The target is a POTRA domain-containing protein from a Marinimicrobia bacterium.

Target sequence: MKNILARGGIEFIAVLFGISGSLYIDDLQNQNEMKVQISKSMHALIGELSANSQQLSKLEDKLIKDLPELDKLIKKDSIEYWTPVDLDMRIFKAFTNWGRPLNRVVFNSIESSGLIYNINDDSLRNEIINLYENTYSRFDYVVDYELTDIKKLDNTYVKAFILKDDPKSISWIIDWSIKANRDQLKKNQLLMNHFIISRANKRILQKIIPLQKQSTQSLISRIKNHSIFIKDLKVE

Starting nanobody, numbered sequentially along its chain: EVKLVESGGGLVQPGGSLRLSCAASGSDDTILIMGWYRQTPGKQRDLVADITIDGITNYGDSVKGRFTISRDNTKNTVYLQMNSLKPEDTAVYYCYGMDDWYDFYWGQGTQVTVSS

In silico complex, binder last:
């Protein structure tokens, strides 16, 4: 009886050590898999941030180039020197949105999966969230306002310009803008009001881009210099 | 910056044929429309033909049935096959394109001369 209980006690302790050892090894493997998964997500996030930085730079270059031309259109400066084709193309650009929403697919995936809460640095985690939920969201609101304002122009455009009635027309952009009428452009204040609003929206985009770019590049640098970023990670 | 480079212009007799090419380079952006305008001295540029990325074509009335526009999206290249050429087709032919940012681009032009 006592020898059986003593042997049973030793065997029970051995099973407990075996179970504890196995649970410890499993925990180490899970921690390592989480570290790899977080680092893969940070590589993907840097890709998204870099694409957003490039998109912002492209918009900034467009604004530098094209806002002065939109201003000439509004002031009716040089319109007599433009060919009909050049005038039609300028009017078309004034009726388009130039802003594009920033990409957030990678961020949304990291947030919805809960992976963002496994970043052990609260400051870094909060910087990622603030960039997408505050900084980028402010930019995207301005982009959406521009798009919404452009969509309200359809009736004004139709009333302002003489359009060619061509039942065989298959041209989608040039055809509905080709017949710009200089007299309507000079006299139509509702049309000019839309161009003024378009310029105002585009000037707001121009003003906010530097912060967007700076914040994006700052976060890229922060992630690349952080211990959660495994530089030699194989992304397969 | 998008660069458009035309080729294939030249001198041809009436009733002859030419094929113009225009290649777009220098941008990762999608080119939604590519096409051709032409200009005779002292006149405005006139649409010859254009083609969308989906292959939808549009032709000027004076060239319909004689000219064919086509496009190779893998090379960002547009082609204009000009058949049954007439002296009134003599002009500088300008390639143009519009990208998905709605920016317009022009080539430097290629001369087409139809004369006996």
């Amino acid at each position: 009886m006592k020898n059986i209980l003593a042997r049973g006690g030793i065997e029970f302790i051995a099973v407990l050590f075996g179970i504890s050892g196995s649970l410890y090894i499993d925990d180490l493997q899970n921690q390592n898999e989480m570290k790899v998964q977080i680092s893969k997500s940070m590589h993907a996030l840097i890709g998204e941030l870099s694409a957003n930085s490039q998109q912002l730079s492209k918009l900034e270059d467009k604004l530098i180039k094209d806002l002065p031309e939109l201003d000439k259109l509004i002031k009716k400066d040089s319109i007599e020197y433009w060919t009909p084709v050049d005038l039609d193309m300028r009017i078309f650009k004034a009726f388009t949105n130039w802003g594009r929403p920033l990409n957030r697919v990678v961020f949304n995936s990291i947030e919805s999966s809960g992976l963002i809460y496994n970043i052990n640095d609260d400051s870094l985690r909060n910087e990622i969230i603030n960039l997408y939920e505050n900084t980028y969201s402010r930019f995207d609101y301005v982009v959406d306002y521009e798009l919404t304002d452009i969509k309200k122009l359809d009736n004004t455009y139709v009333k302002a310009f003489i359009l060619k009635d061509d039942p065989k027309s298959i041209s989608w952009i040039i055809d509905w803008s080709i017949k710009a009428n200089r007299d309507q452009l000079k006299k139509n204040q509702l049309l000019m009001n839309h161009f003024i609003i378009s310029r105002a929206n585009k000037r707001i985009l121009q003003k906010i881009i530097p912060l967007q770019k700076q914040s994006t590049q700052s976060l890229i640098s922060r992630i690349k210099n952080h211990s959660i970023f495994i530089k030699d990670l194989k992304v397969e | 910056e998008v660069k458009l480079v035309e080729s294939g212009g030249g001198l041809v007799q009436p009733g002859g044929s030419l094929r113009l090419s225009c290649a777009a380079s220098g941008s990762d952006d999608t080119i939604l429309i590519m096409g051709w305008y032409r200009q005779t001295p002292g006149k405005q540029r006139d649409l010859v033909a254009d083609i969308t990325i989906d292959g939808i074509t549009n032709y000027g009335d004076s060239v319909k049935g004689r000219f064919t526009i086509s496009r190779d999206n893998t090379k960002n290249t547009v082609y204009l096959q000009m058949n049954s050429l007439k002296p009134e087709d003599t002009a500088v032919y300008y390639c143009y394109g519009m990208d998905d940012w709605y920016d317009f681009y022009w080539g430097q032009g290629t001369q087409v001369t139809v004369s006996s």

All structures and binding outcomes here are predictions from computer models, and none has been measured.

## Round 1: CDR1, CDR2 and CDR3

Were the binder to carry I33R, D54H and Y102R, how would it fare against the starting design?

Result: Likely better, by prediction. The pose shifts. Binder position 33 leaves the target's Trp172 and, as arginine, hydrogen-bonds to the backbone of Ile174 and Trp176 while touching Ile178. Binder Asp54 has no stable partner, whereas His54 meets the target's Ile170 and Ile174 and hydrogen-bonds to Asp175. Arg102 keeps the tyrosine's contacts with target Phe92 and Thr96.

Binder Leu32 and Thr52 also reach the target's Ile174, Thr52 bonds to Asp175, and Met98 loses Trp172. Removing an acid near Asp175 and adding hydrogen-bond donors plausibly helps, though no single substitution can be credited. This becomes the template, the best design so far, on which the next substitutions are made.

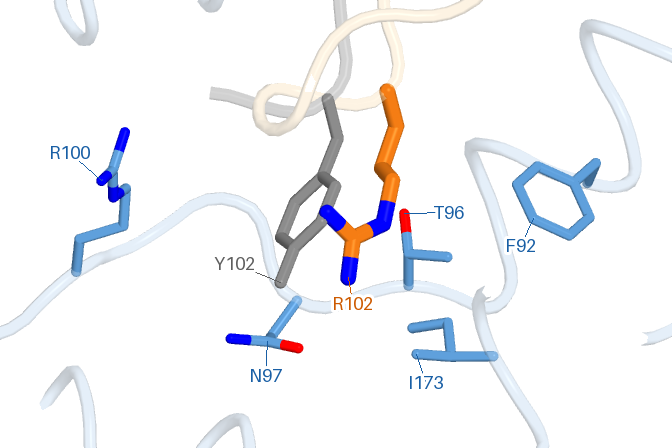
Y102R near target Phe92, Thr96 and Asn97, with the old side chain gray, the new one orange and target residues blue. Here and below, any dashes link polar atoms that lie close in one sampled model; the text goes by what most predictions agree on, which may be fewer bonds.

## Round 2: CDR2 and CDR3

If we introduce I56P and M98F, should we expect the binder to improve?

Result: Yes, a large improvement is expected. Both positions keep their partners: Pro56 lies against the target's Asp166, Lys168, Ser169 and Asp175, and Phe98 against Phe92. Elsewhere, binder Asn58 reaches target Ser177, and Arg102 adds hydrogen bonds involving backbone atoms with Lys62 and Asn97. Proline may stiffen CDR2, and phenylalanine may suit its aromatic neighbor, but their shares cannot be separated. Both enter the template.

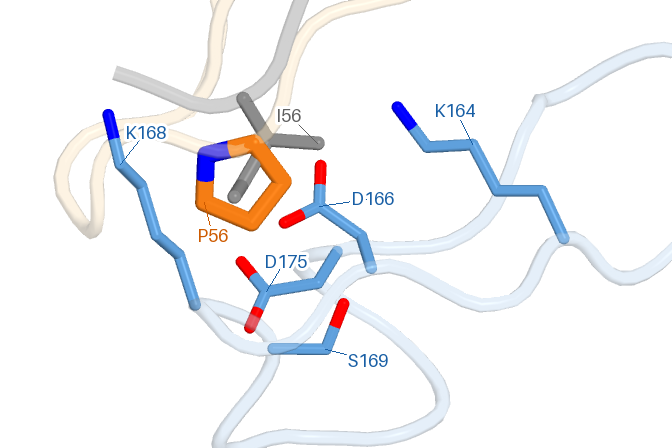
I56P beside target Asp166, Lys168, Ser169 and Asp175.

## Round 3: CDR1 and CDR3

If we swap in R33W, W101Y and F104V, does the binder hold onto the target any differently?

Result: Yes, it is predicted to lose much of its hold. No reliable pose emerges, so only the template's contacts offer clues. Tryptophan cannot copy Arg33's set of hydrogen bonds. Binder Trp101 covers the target's Gln55, Lys58, Leu59 and Arg100, while Phe104 covers Met89, Phe92, Lys93 and Ile178. Smaller side chains may leave both patches underfilled. The template stays.

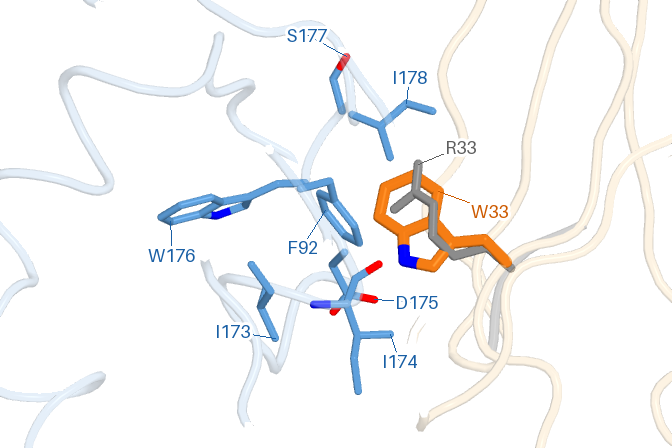
R33W laid onto the earlier design's pose, near target Phe92, Ile174, Trp176 and Ile178.

## Round 4: Positions 33 and 100

After R33A and D100E, does the binder bind more or less avidly?

Result: Far less avidly, the model suggests, with no dependable placement. Alanine removes the side chain that bonds to the backbone of the target's Ile174 and Trp176. Binder Asp100 forms a salt bridge with target Arg100, and glutamate keeps the charge but lengthens the reach. Losing Arg33 seems the harsher change, though neither is tested alone. Both are dropped.

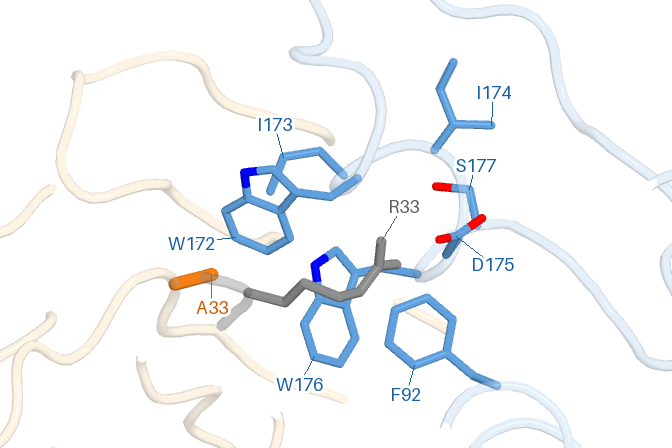
R33A near target Phe92, Ile174 and Trp176.

## Round 5: Positions 52 and 100

What is the best estimate of whether T52V with D100L strengthens, weakens or preserves binding?

Result: Greatly weakens it, by this computed estimate. Valine resembles binder Thr52 in shape but lacks the hydroxyl to bond with target Asp175. Leucine cannot keep Asp100's salt bridge to target Arg100. The variant has no trustworthy pose, but leaving two charged target residues without these partners is a plausible cause. The template is unchanged.

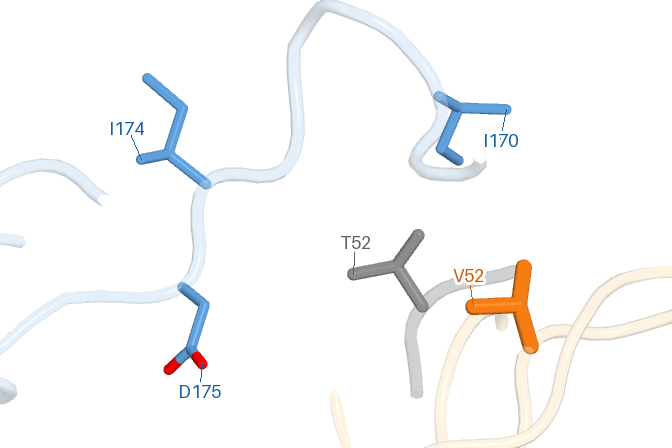
T52V beside target Ile170, Ile174 and Asp175.

## Round 6: Positions 58 and 101

How would a binder carrying N58Y and W101Q fare relative to the template?

Result: Likely far worse, and the model cannot place it with confidence. Binder Asn58 rests against target Ser177, where tyrosine may be too bulky. Glutamine gives up the broad ring that Trp101 lays across the target's Leu59 and the long side chains of Lys58 and Arg100. Either could be responsible, and neither is kept.

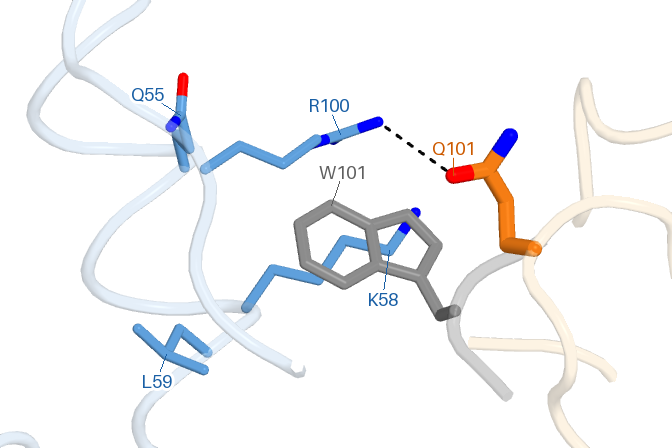
W101Q among target Gln55, Lys58, Leu59 and Arg100.

## Round 7: CDR1 and CDR2

Should we expect an improvement from L32V and P56L?

Result: No, expect a steep decline. Binder Leu32 touches target Ile174, which the shorter valine may not reach. Leucine at 56 removes proline's backbone constraint beside the target loop around Lys168. With no convincing pose, the contacts cannot explain why such modest changes cost so much. The template stands.

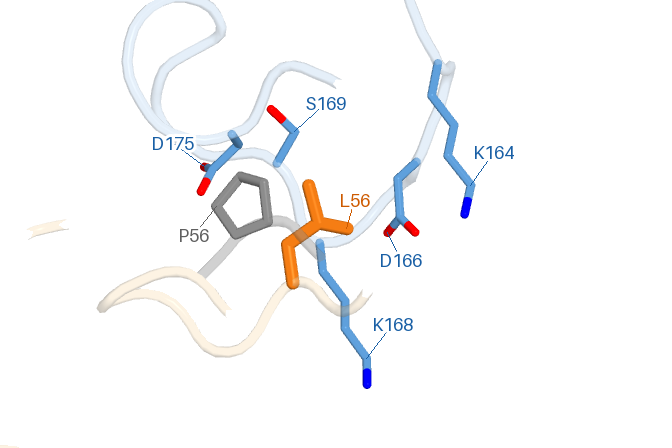
P56L beside target Asp166, Lys168, Ser169 and Asp175.

## Round 8: Positions 32, 58 and 103

With L32W, N58D and D103Y swapped in, does the binder's hold change?

Result: Yes, the predicted hold is much weaker, and the pose is unresolved. Tryptophan adds bulk where binder Leu32 meets target Ile174, and Asp58 brings a charge to the contact with Ser177. Tyrosine removes Asp103's salt bridges to the target's Lys62 and Lys65, which may outweigh any relief from repulsion by target Asp66. All three are discarded.

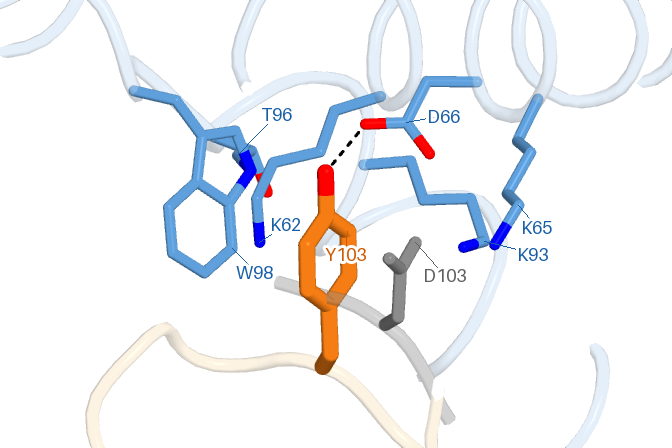
D103Y near target Lys62, Lys65, Asp66 and Lys93.

## Round 9: Positions 96 and 104

Is binding more or less avid after Y96R and F104Y?

Result: Much less avid, according to the prediction. Binder Tyr96 and Phe104 both touch target Met89, and Phe104 also meets Phe92, Lys93 and Ile178. The substitutions bring a charge and a hydroxyl to this largely nonpolar patch, where burial could be costly. That remains an inference, since no reliable pose forms. The template is retained.

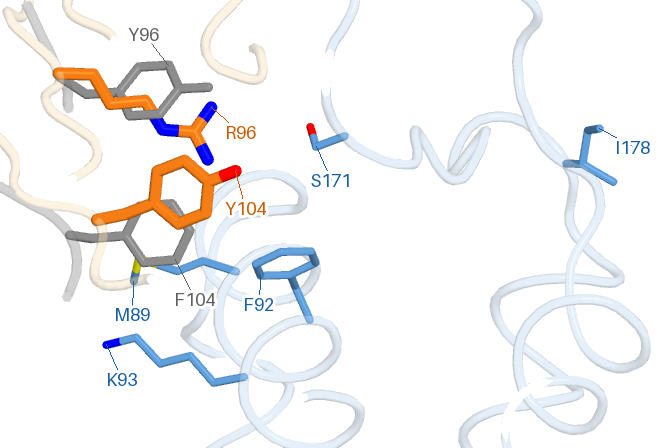
F104Y and Y96R near target Met89, Phe92, Lys93 and Ile178.

## Round 10: Positions 33, 56 and 103

Do R33L, P56L and D103Y together strengthen, weaken or preserve binding?

Result: They weaken it sharply, by the model's estimate, leaving no credible pose. Leu33 offers nonpolar contact but no side-chain hydrogen bonds to the target's backbone. P56L and D103Y again remove the CDR2 proline and the acid facing target Lys62 and Lys65. Both have appeared only alongside other changes, so the blame stays shared. None is adopted.

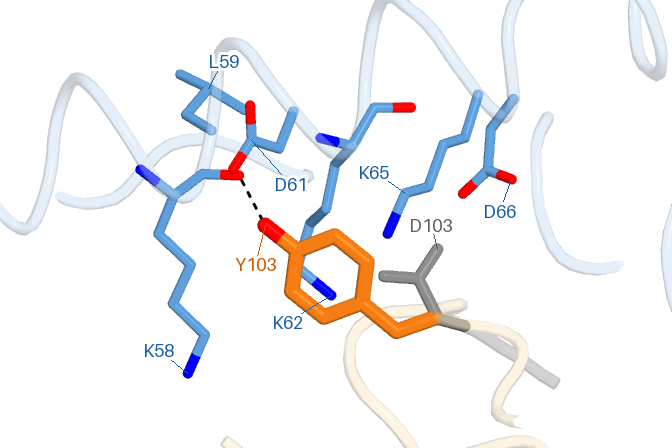
D103Y near target Lys58, Lys62, Lys65 and Asp66.

## Round 11: Positions 27 and 56

Were the binder to carry S27K and P56Y, how would it compare with the template?

Result: Likely on par, as modeled. Binder Ser27 has no stable contact, while Lys27 sits near the like-charged target Lys58. Of proline's four partners, Tyr56 keeps only target Asp175. Binder His54 gains target Trp172, and Asn58 loses Ser177. Gains and losses may cancel. Proline is evidently not essential here, and bulk alone cannot explain the declines with P56L. The template stays.

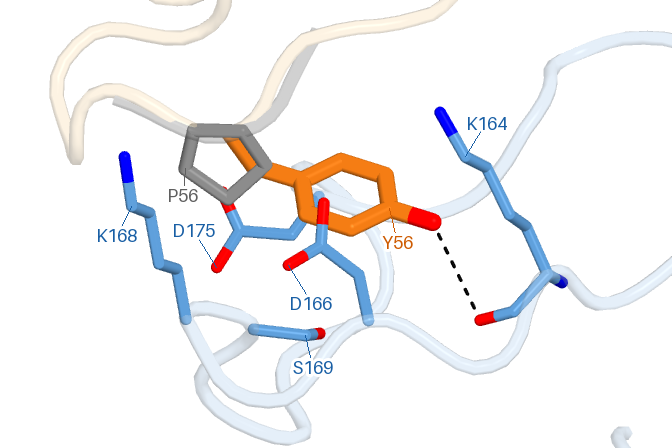
P56Y beside target Asp166, Lys168, Ser169 and Asp175.

## Round 12: Positions 56, 58 and 102

If we introduce P56L, N58P and R102M, is a gain expected?

Result: No, a large decline is expected, without a dependable pose. Binder Arg102 lies against the target's Thr96 and Trp98 and hydrogen-bonds to Asn97. Methionine might keep the packing but lacks the charged, hydrogen-bonding tip. Proline at 58 could distort the binder's backbone near target Ser177, and Leu56 further clouds the cause. None is carried forward.

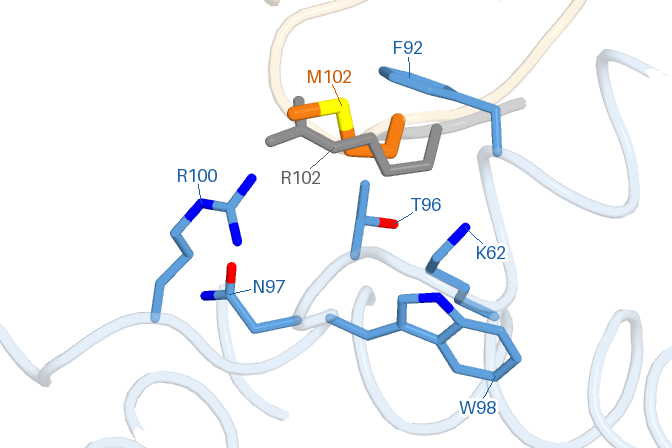
R102M near target Lys62, Thr96, Asn97 and Trp98.

## Round 13: Two CDR1 positions

Does the D29E and R33H variant hold onto the target any differently?

Result: Yes, it loses much of its predicted hold. Binder Asp29 pairs with target Lys58, a salt bridge glutamate could in principle preserve. Histidine is shorter than arginine and mostly uncharged, so it may miss the backbone of target Ile174 and Trp176. No firm pose is available to check this. The template is unchanged.

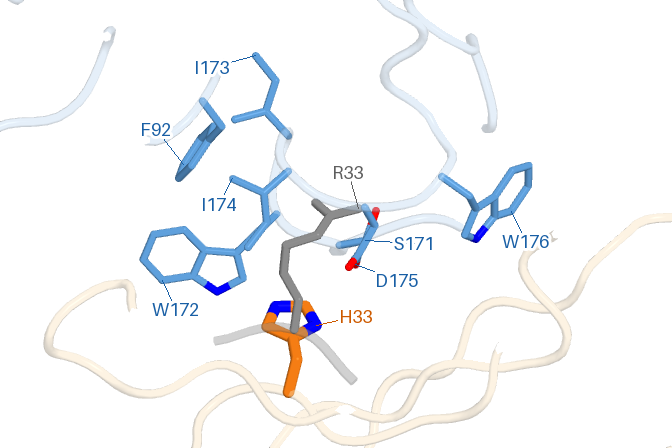
R33H near target Phe92, Ile174 and Trp176.

## Round 14: Positions 33, 56 and 98

After R33Q, P56V and F98W, is the binder more or less avid?

Result: Far less avid in the model, which finds no secure placement. Glutamine can donate hydrogen bonds but lacks Arg33's reach and charge. Valine replaces the proline facing the target's Lys168 loop, and tryptophan may crowd target Phe92 where binder Phe98 fits. Any of these could contribute, and all are dropped.

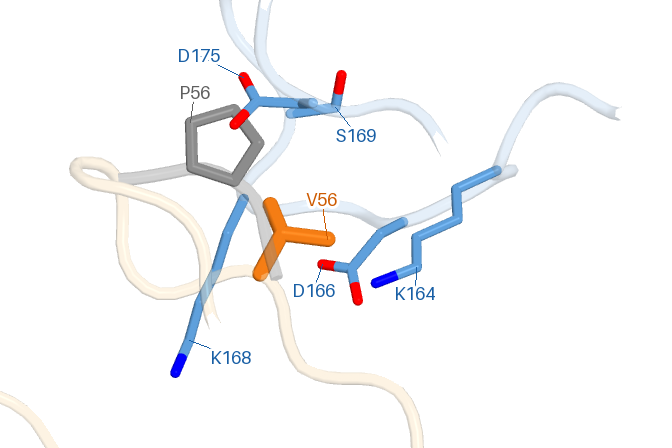
P56V beside target Asp166, Lys168, Ser169 and Asp175.

## Round 15: Neighbors in CDR3

By best estimate, do R102K and D103E strengthen, weaken or preserve binding?

Result: They strengthen it, by this prediction. Lys102 keeps arginine's packing on target Thr96 and Trp98 and the backbone-mediated bonds with Lys62 and Asn97, giving up a further bond to Asn97. Glu103 retains the salt bridges to target Lys62 and Lys65 and adds Lys93, though it remains near Asp66. The longer acid may account for the gain, but it is not tested alone. Both join the template.

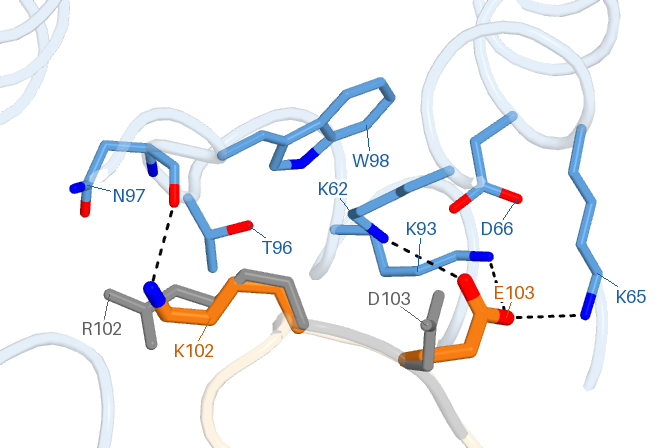
R102K and D103E among target Lys62, Lys65, Lys93, Thr96, Asn97 and Trp98.

## Round 16: Positions 27 and 98

How would the binder fare against the template with S27G and F98G?

Result: Likely much worse, with no reliable pose predicted. Binder Ser27 only grazes target Lys58, whereas Phe98 sits against Phe92. Losing that ring seems the likelier cause, although two glycines could also loosen the loops. The template stands.

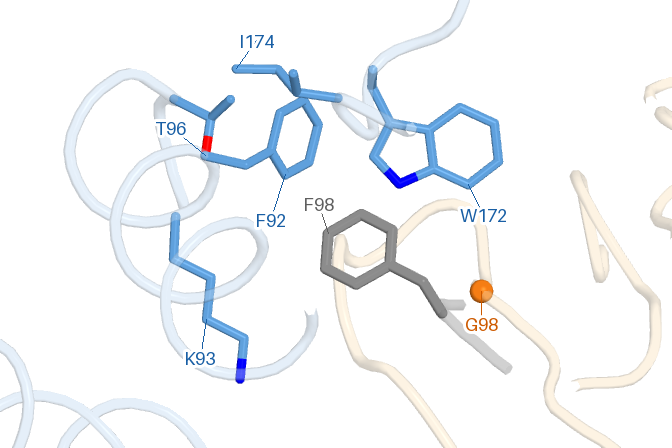
F98G near target Phe92, Lys93 and Thr96.

## What the predictions favor

The best design overall comes from round 15. It carries I33R, D54H, I56P, M98F, Y102K and D103E, has a confidently modeled interface, and is predicted to bind far better than the start.

Final sequence: EVKLVESGGGLVQPGGSLRLSCAASGSDDTILRMGWYRQTPGKQRDLVADITIHGPTNYGDSVKGRFTISRDNTKNTVYLQMNSLKPEDTAVYYCYGFDDWKEFYWGQGTQVTVSS

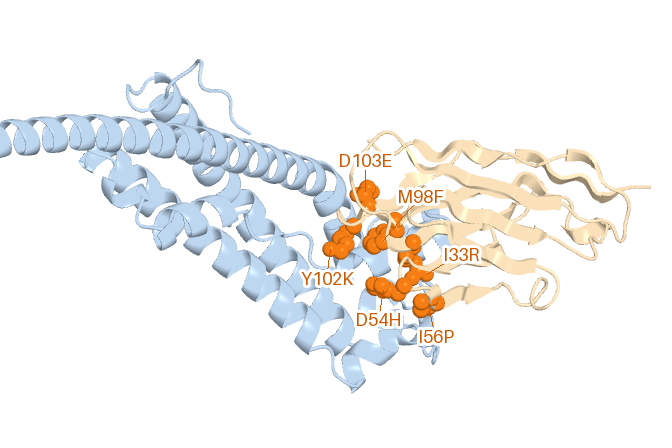
The whole final complex, with the target pale blue, the binder pale orange and side chains that differ from the start as orange spheres.

Along the target loop around Asp175, the predictions favor hydrogen-bond donors: binder Arg33 for the backbone of Ile174 and Trp176, and Thr52 and His54 for Asp175 itself. Nearby, binder Leu32 supplies nonpolar contact and Pro56 fits well, although tyrosine at 56 appears tolerated.

On the target's helices, they favor aromatic side chains. Binder Tyr96, Phe98, Phe104 and Trp106 cover the patch formed by Val85, Met89 and Phe92, while Trp101 spans Gln55, Lys58 and Leu59. The target's basic residues call for acids: binder Asp29 for Lys58, Asp100 for Arg100, and Glu103 for Lys62, Lys65 and Lys93. Binder position 102 suits a long, basic side chain beside target Thr96, Asn97 and Trp98.

The models argue against replacing Arg33, shrinking the CDR3 aromatics, adding polar groups against target Met89, or removing the acids at binder positions 100 and 103. Because every round combines substitutions, these are patterns across variants, and the effect of each one alone remains uncertain.